The target is UDP-glucuronic acid decarboxylase 1, the enzyme that makes UDP-xylose. Its site includes a helical stretch bearing L42, E43, K46 and L49, a strand from F54 to Q58, and loops carrying L37, D50, P52, A59, D60 and D63.

Target sequence: MSTPTRVLVTGGAGFVGSHLVARLMEQGCQVTVLDNLFTGRLENIKQFLDNPRFKFIQADVIDPIDIPVDKIFHLACPASPPAYMKDPVHTLETCVTGTHNMLKLAQKYNARMLYTSTSEVYGDPLEHPQSEKYWGHVNCRGIRSCYDEGKRAAETLCFEYGRKGVWIRTARLFNTYGPNMDPKDGRVVSNFIMQALQGQDLTIYGTGDQTRSFTYVSDTVAGLLALIDSNIKGACNIGNPHEFTIKQFAELVQQRVNQNVKIIYMEKAADDPRQRKPDITKAMRKLGWEPKVMLEQGLDPTIAYFRTYVDKK

Starting binder: MKRKKATIKGLKVEDIEEVLKFLIKYMESKGLDELEARIELDGKWYEFDVEYSRSPRGRPILIFSRVKD

In silico complex, binder last:
């Protein structure tokens, strides 16, 4: 029998990473997860700990690791404002040094590597939607610069290693939702669902006419799996371009979770970021990938996950 | 160089995150390089080989793999 494909997933104990790990395990791969558990949770991958094809390494990507690999999915980065505001220099080092370490590993073993970048590389964009040709509008001296510039610098590292012949693919992930999201994430999906489950009124900051787009996690993972083996050498947007208003989302959650709570409008936050929406033409044309899970379909399993979390209290 | 090993025959936990804190502290205090651990979580028993080291920056590195028969 041939040996299983050896796959390293950095950030594999995280939200998106754990779903990717599950798909790789289903494919019969040998999967190693590298995670420092700053935002990742072993709970997300504990079902695999008893599997001889699975290995977990608790470590920081800033520290070099030398293991034989055929593929690397490099997802590790502290991404939440509370996390990277605690140590912005470490955040920047994680993005740059951590990615550099993974590129060196990919080069050493002639592995295929996928880097998860972010829609935050577009910054406060002057275009809507954002195509991969857009260079971004990013403040290099802002509160989120350690993350935004770190991701942009990591893409440059990936580009330069690609020129050296390393097989590297870059996914720009837009907002993703689904089971294994941190219930204390602080963004609208987790906030509305948790508020409704706890019998609290749903709070909208501003008019609620602002729009967001969200990608269900299974679509995100399918995009990552398609991209790593593709011939796409430039960055590729992976996201769901379908937009809905925050009010529409609150009403969906109210209807599905708790019709007794009210929708309450609060003063708009001063730092409300501009909306980001992917142009997914490249992914559709060159990967044959498009999101298949609409919000109504993805919301049910997400609510079920959060309900299980609340019930375990 | 001789690697120090030990065995934990059973450790019942409700939170797998507490396992990590315990293992780091335990292996550090005993100067262990390797540990065979049997842990119960959510009514299921897990058996791990745990390898401990430190990064050049002094951070703990733990490697978990299934114990082989």
């Amino acid at each position: 029998m041939s040996t299983p494909t050896r796959v390293l997933v950095t950030g594999g104990a995280g939200f998106v990473g754990s779903h990717l790990v599950a798909r790789l395990m289903e494919q019969g791969c040998q999967v190693t997860v590298l995670d420092n558990l700053f935002t990742g949770r072993l709970e997300n991958i504990k079902q695999f700990l008893d599997n001889p094809r699975f290995k977990f390494i608790q470590a920081d990507v800033i520290d070099p690791i030398d293991i034989p690999v055929d593929k690397i999915f490099h997802l590790a980065c502290p991404a939440s404002p509370p996390a990277y505001m605690k140590d912005p220099v470490h955040t920047l080092e994680t993005c740059v040094t951590g990615t550099h370490n993974m590129l060196k590993l990919a080069q050493k073993y002639n592995a295929r590597m996928l880097y998860t970048s972010t829609s935050e590389v577009y910054g406060d964009p002057l275009e809507h939607p954002q195509s991969e040709k857009y260079w971004g509008h990013v403040n290099c001296r802002g509160i989120r610069s350690c993350y935004d510039e770190g991701k942009r610098a990591a893409e440059t590292l990936c580009f330069e290693y690609g020129r050296k012949g390393v097989w590297i693919r870059t996914a720009r992930l837009f907002n993703t939702y689904g089971p294994n999201m941190d219930p204390k994430d602080g963004r609208v999906v987790s906030n509305f669902i948790m508020q409704a489950l706890q019998g609290q009124d749903l709070t909208i900051y501003g008019t609620g006419d602002q729009t967001r787009s969200f990608t269900y996690v299974s679509d995100t993972v399918a995009g990552l799996l398609a991209l790593i083996d593709s011939n796409i050498k430039g960055a590729c947007n992976i996201g769901n371009p379908h937009e809905f208003t925050i009010k529409q989302f609150a009403e969906l959650v109210q209807q599905r979770v708790n019709q007794n709570v009210k929708i309450i409008y609060m003063e708009k936050a001063a730092d409300d970021p501009r909306q980001r929406k992917p142009d997914i033409t490249k992914a559709m044309r060159k990967l044959g990938w498009e999101p298949k899970v609409m919000l109504e379909q993805g919301l049910d399993p997400t609510i079920a996950y959060f309900r299980t979390y609340v019930d375990k209290k | 160089m001789k690697r120090k090993k030990a065995t934990i025959k059973g450790l019942k936990v409700e939170d797998i995150e507490e396992v990590l804190k315990f293992l780091i502290k335990y292996m550090e205090s005993k100067g262990l390089d390797e540990l065979e651990a049997r842990i119960e979580l959510d009514g299921k028993w897990y058996e791990f080989d745990v390898e401990y080291s430190r990064s050049p920056r002094g951070r703990p590195i733990l490697i978990f793999s299934r114990v082989k028969d």

The binder, a 69-residue minibinder, pairs its fourth strand with the target's strand through backbone hydrogen bonds. Every structure and outcome here is a computer prediction, with no binding measurement behind it. Each variant is compared with the template, the best design so far.

## Variant 1: D42E + P56L

Binder loop residue D42 forms a salt bridge with target K46 and lies near the like-charged E43, while P56 grazes target D63. Predicted affinity is essentially unchanged, and the template stays. E42 keeps both the attraction and the repulsion, and L56 makes no lasting contact, so the local chemistry is much the same.

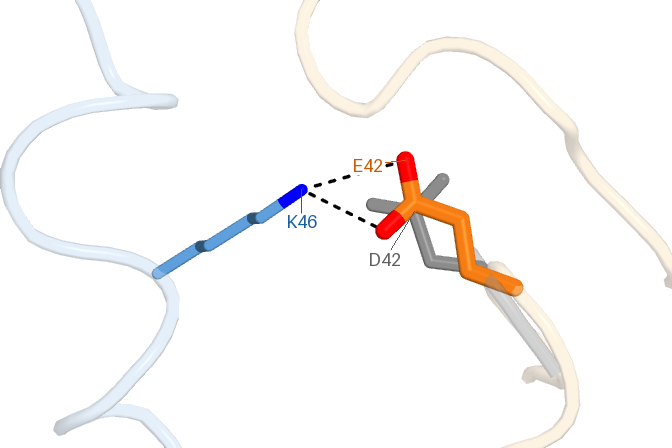
D42E beside target K46, with the old side chain in gray, the new one in orange and target residues in blue. Only one of the repeated predictions is pictured each time, with dashes for its possible hydrogen bonds; the text goes by what most predictions agree on, which may be fewer bonds.

## Variant 2: S65E

S65, on the binder's fourth strand, rests against target K55. The calculation disfavors this replacement. Glutamate keeps the packing and adds a salt bridge to K55, so the contacts do not explain the decline. An exposed charge pair may not repay the cost of shedding water.

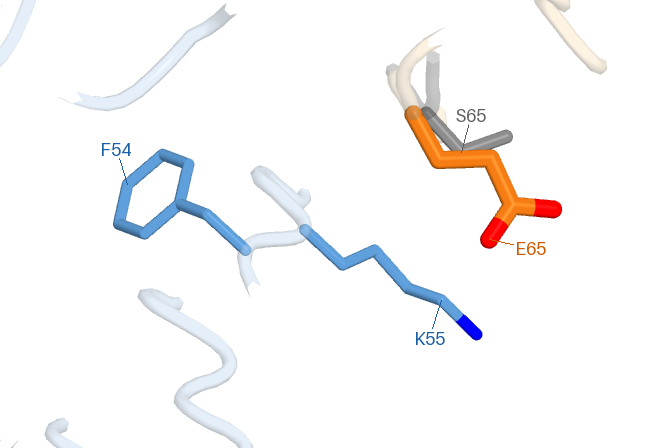
S65E with target F54 and K55.

## Variant 3: I63T

On the same strand, binder I63 packs against target K55 and I57. The modelled interface holds steady, and the template is retained. Threonine touches only I57, while the binder's first helix picks up contacts with target L37 and Q58. A large hydrophobic side chain seems dispensable here.

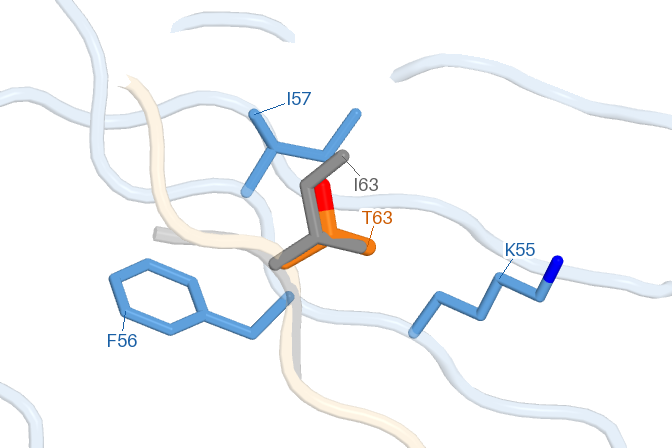
I63T with target K55, F56 and I57.

## Variant 4: S55N + R59M

Binder S55 hydrogen-bonds to target D63, and binder R59 forms a salt bridge with D63 while packing on D60. The pair is expected to hurt and is dropped. Asparagine preserves the hydrogen bond, but methionine only brushes D63. Removing a positive charge from this acidic patch is the likely cost, though neither replacement is tested alone.

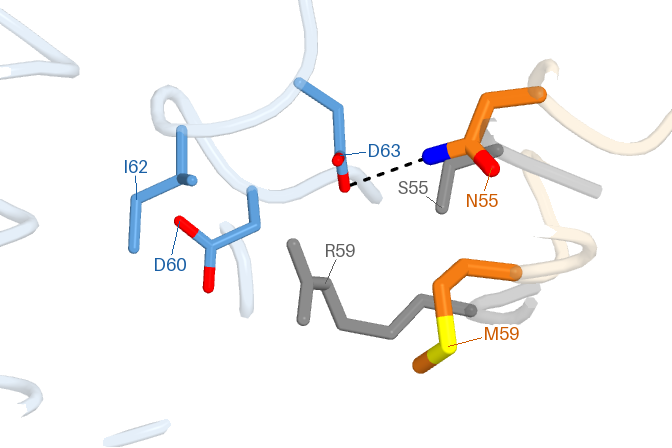
S55N + R59M with target D60, I62 and D63.

## Variant 5: F48Y

F48, on the binder's third strand, packs against target L49. Predicted affinity decreases sharply, so phenylalanine stays. Tyrosine still packs there and adds a hydrogen bond to the L49 backbone. The contacts offer no clear cause, although the hydroxyl may be awkward to accommodate in this template.

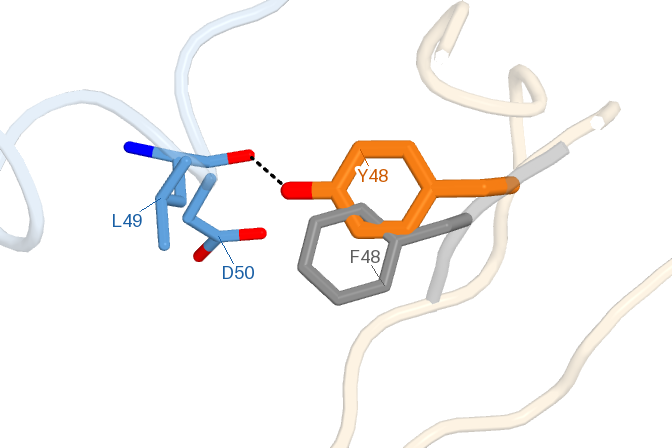
F48Y with target L49 and D50.

## Variant 6: E17K + P56K

Binder E17, in the first helix, lightly touches target L37, as P56 does target D63. The modelled interface deteriorates, and the pair is set aside. Neither lysine finds a steady partner. The added positive charge may be unhelpful, but such slight contacts leave the cause uncertain.

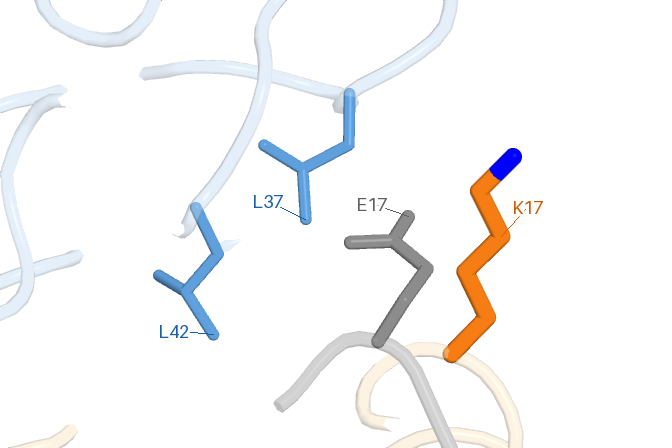
E17K with target L37 and L42.

## Variant 7: I16L + E17A

In the binder's first helix, I16 packs on target L42, and E17 skims target L37. This variant is strongly disfavored by the calculation, which can no longer place the binder reliably. The fit against L42 may depend on isoleucine's shape, or the glutamate may matter more than its light contact suggests.

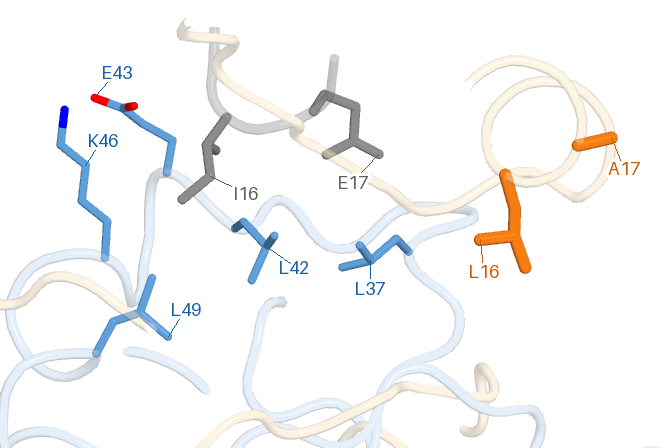
I16L + E17A laid onto the earlier design's pose, with target L37, L42, E43, K46 and L49.

## Variant 8: I16Y + I61F

Binder I16 sits against target L42, and I61, on the fourth strand, against target A59. Predicted affinity decreases steeply, with no dependable binding arrangement, and both isoleucines stay. Either aromatic ring could be too bulky for its place.

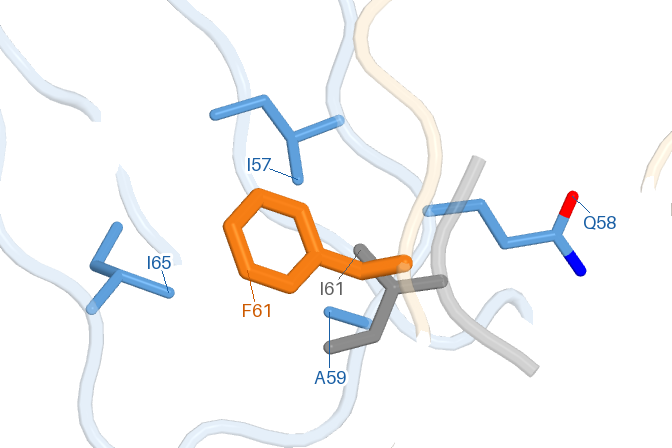
I61F with target I57, Q58, A59 and I65.

## Variant 9: L41D + S55I

L41, on the binder's second strand, just reaches target K46, while S55 hydrogen-bonds to target D63. The pair is expected to hurt badly, and the template stands. The binder's position becomes uncertain. Isoleucine cannot supply the side-chain hydrogen bond, and aspartate puts a charge in a hydrophobic position, so either could be responsible.

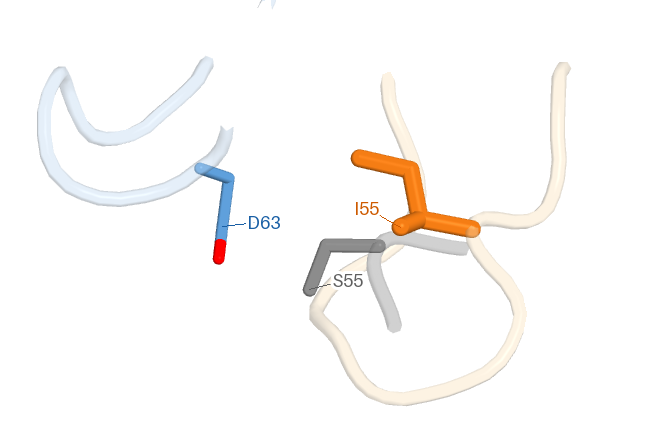
S55I with target D63.

## Variant 10: I63S + S65Q

Binder I63 lies against target K55 and I57, and S65 against K55. The calculation favors this variant, which becomes the template. Serine retains contact with I57, while glutamine packs on K55 and hydrogen-bonds to the backbone of target P52. Unlike glutamate, glutamine has a side-chain amide to donate that bond. This plausibly helps, though the serine may share the credit.

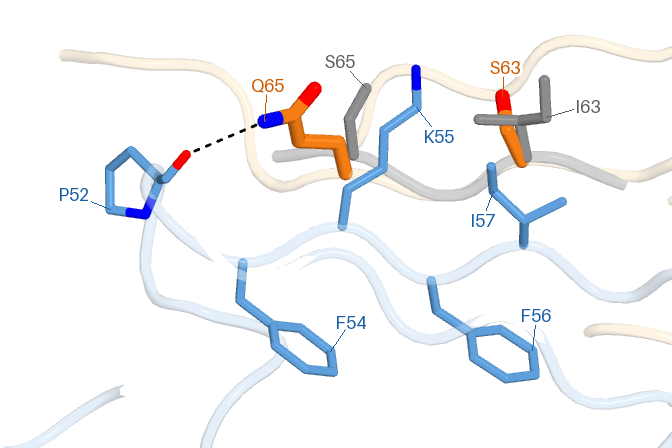
I63S + S65Q with target P52, F54, K55, F56 and I57.

## Variant 11: Y46L

In the current template, Y46 on the binder's third strand packs against target D50. Predicted affinity increases, and the replacement is carried forward. Leucine keeps that contact, while binder L41 now packs on target L49 and binder I16 on target K46. The smaller side chain probably lets its neighbors settle closer to the target's helix.

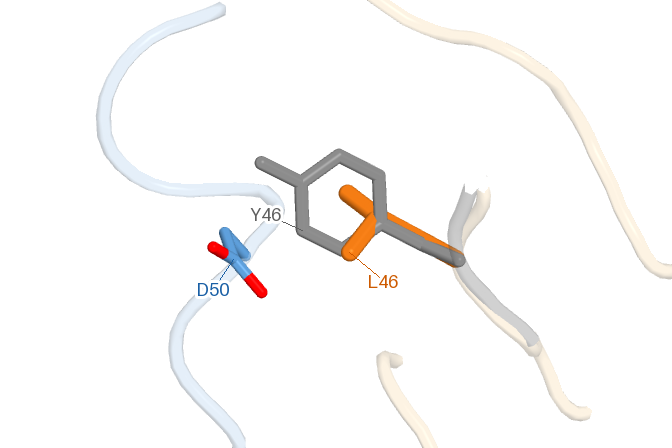
Y46L with target D50.

## Variant 12: V13A + I24M

Binder V13, in a loop, has no stable target contact, and I24, in the first helix, only grazes target Q58. The modelled interface improves, and both replacements join the template. Methionine packs on Q58, while A13 still has no steady partner. Binder E17 gains packing on target L37, and I16 loses target K46. Methionine's longer reach is the likelier explanation, but it is not isolated.

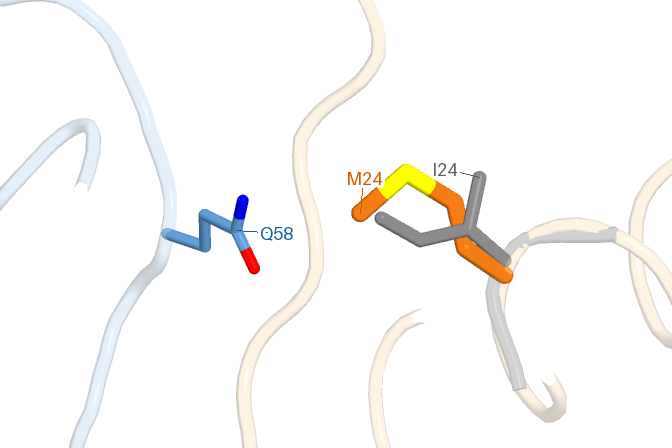
I24M with target Q58.

## Variant 13: F48Y + V67A

Binder F48 packs on target L49, and loop residue V67 lightly touches target P52. The calculation is indifferent, so the template is unchanged. Tyrosine again bonds to the L49 backbone, and alanine still brushes P52, but binder L41, R66 and K68 each lose an interaction. The earlier penalty for F48Y does not recur, perhaps because L46 leaves more room or because V67A compensates.

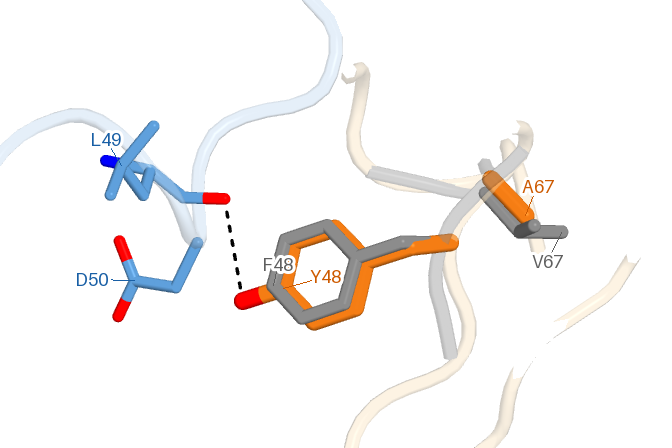
F48Y + V67A with target L49 and D50.

## Variant 14: K44E + S63A

K44, on the binder's third strand, forms a salt bridge with target D50, and binder S63 now only skims target K55, F56 and I57. Predicted affinity decreases greatly, and the pair is discarded. E44 sets a negative charge beside D50, binder R66 loses its own bridge to D50, and binder L41 loses target L49. Alanine's contacts resemble serine's, so charge reversal is the more probable cause.

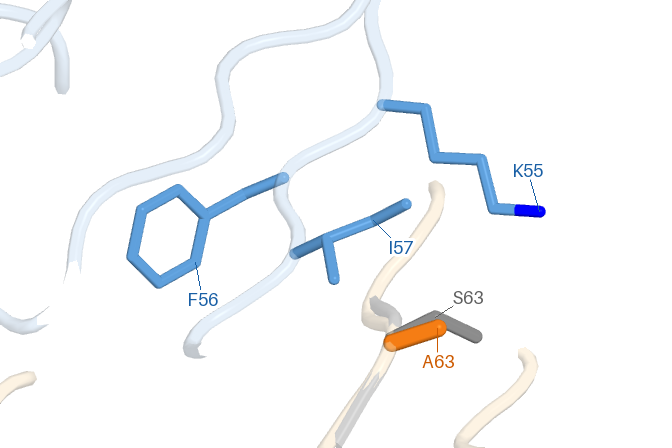
S63A with target K55, F56 and I57.

## Variant 15: S63A + F64E

Next to the lightly engaged S63, binder F64 packs on target L49 and pairs its backbone with target F56. The modelled interface deteriorates severely, and the template is kept. No reliable placement emerges. Glutamate probably brings a charge into the hydrophobic center, although S63A, never tested alone, may contribute.

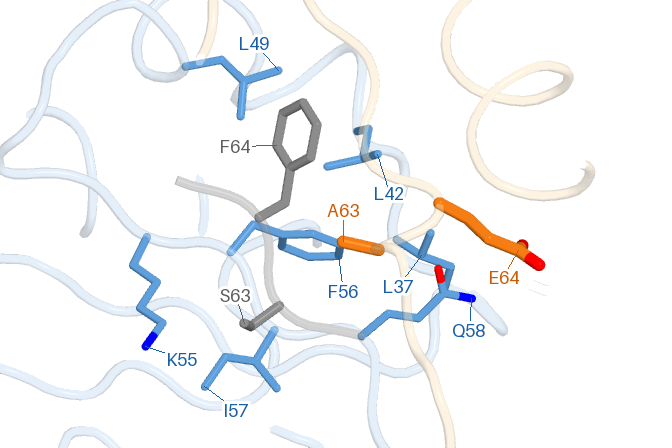
S63A + F64E laid onto the earlier design's pose, with target L37, L42, L49, K55, F56, I57 and Q58.

## What the target wants

The best design is variant 12, carrying V13A + I24M + Y46L + I63S + S65Q. The calculation favors it strongly over the start and models its interface with confidence.

Final binder: MKRKKATIKGLKAEDIEEVLKFLMKYMESKGLDELEARIELDGKWLEFDVEYSRSPRGRPILSFQRVKD

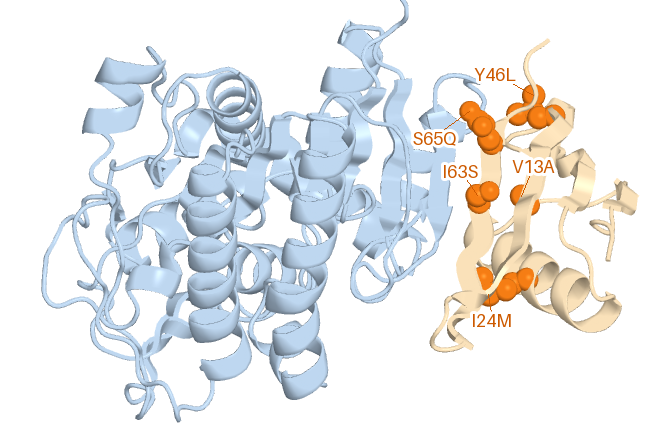
The final complex, with the target in pale blue, the binder in pale orange and side chains that differ from the start as orange spheres.

The predictions favor a paired strand, with binder L62 and F64 bonded to the backbones of target Q58 and F56, beside a hydrophobic cluster. Binder I16, L20, L41, F48 and F64 cover target L42, L49 and F56, while binder I61 meets target A59. Leucine is preferred to tyrosine at binder position 46. The favored pairs supply a long, flexible side chain at 24 and neutral polar ones at 63 and 65.

Around this center, the predictions favor complementary partners: binder K44 and R66 for target D50, binder S55 and R59 for target D63, and an acid at binder 42 for target K46.

They caution against glutamate at binder 65 and, from paired replacements only, against acids at 41, 44 or 64, aromatic rings at 16 or 61, and disturbing I16 and E17 together. An extra polar contact is not enough by itself, as neither E65 nor Y48 brings a predicted gain.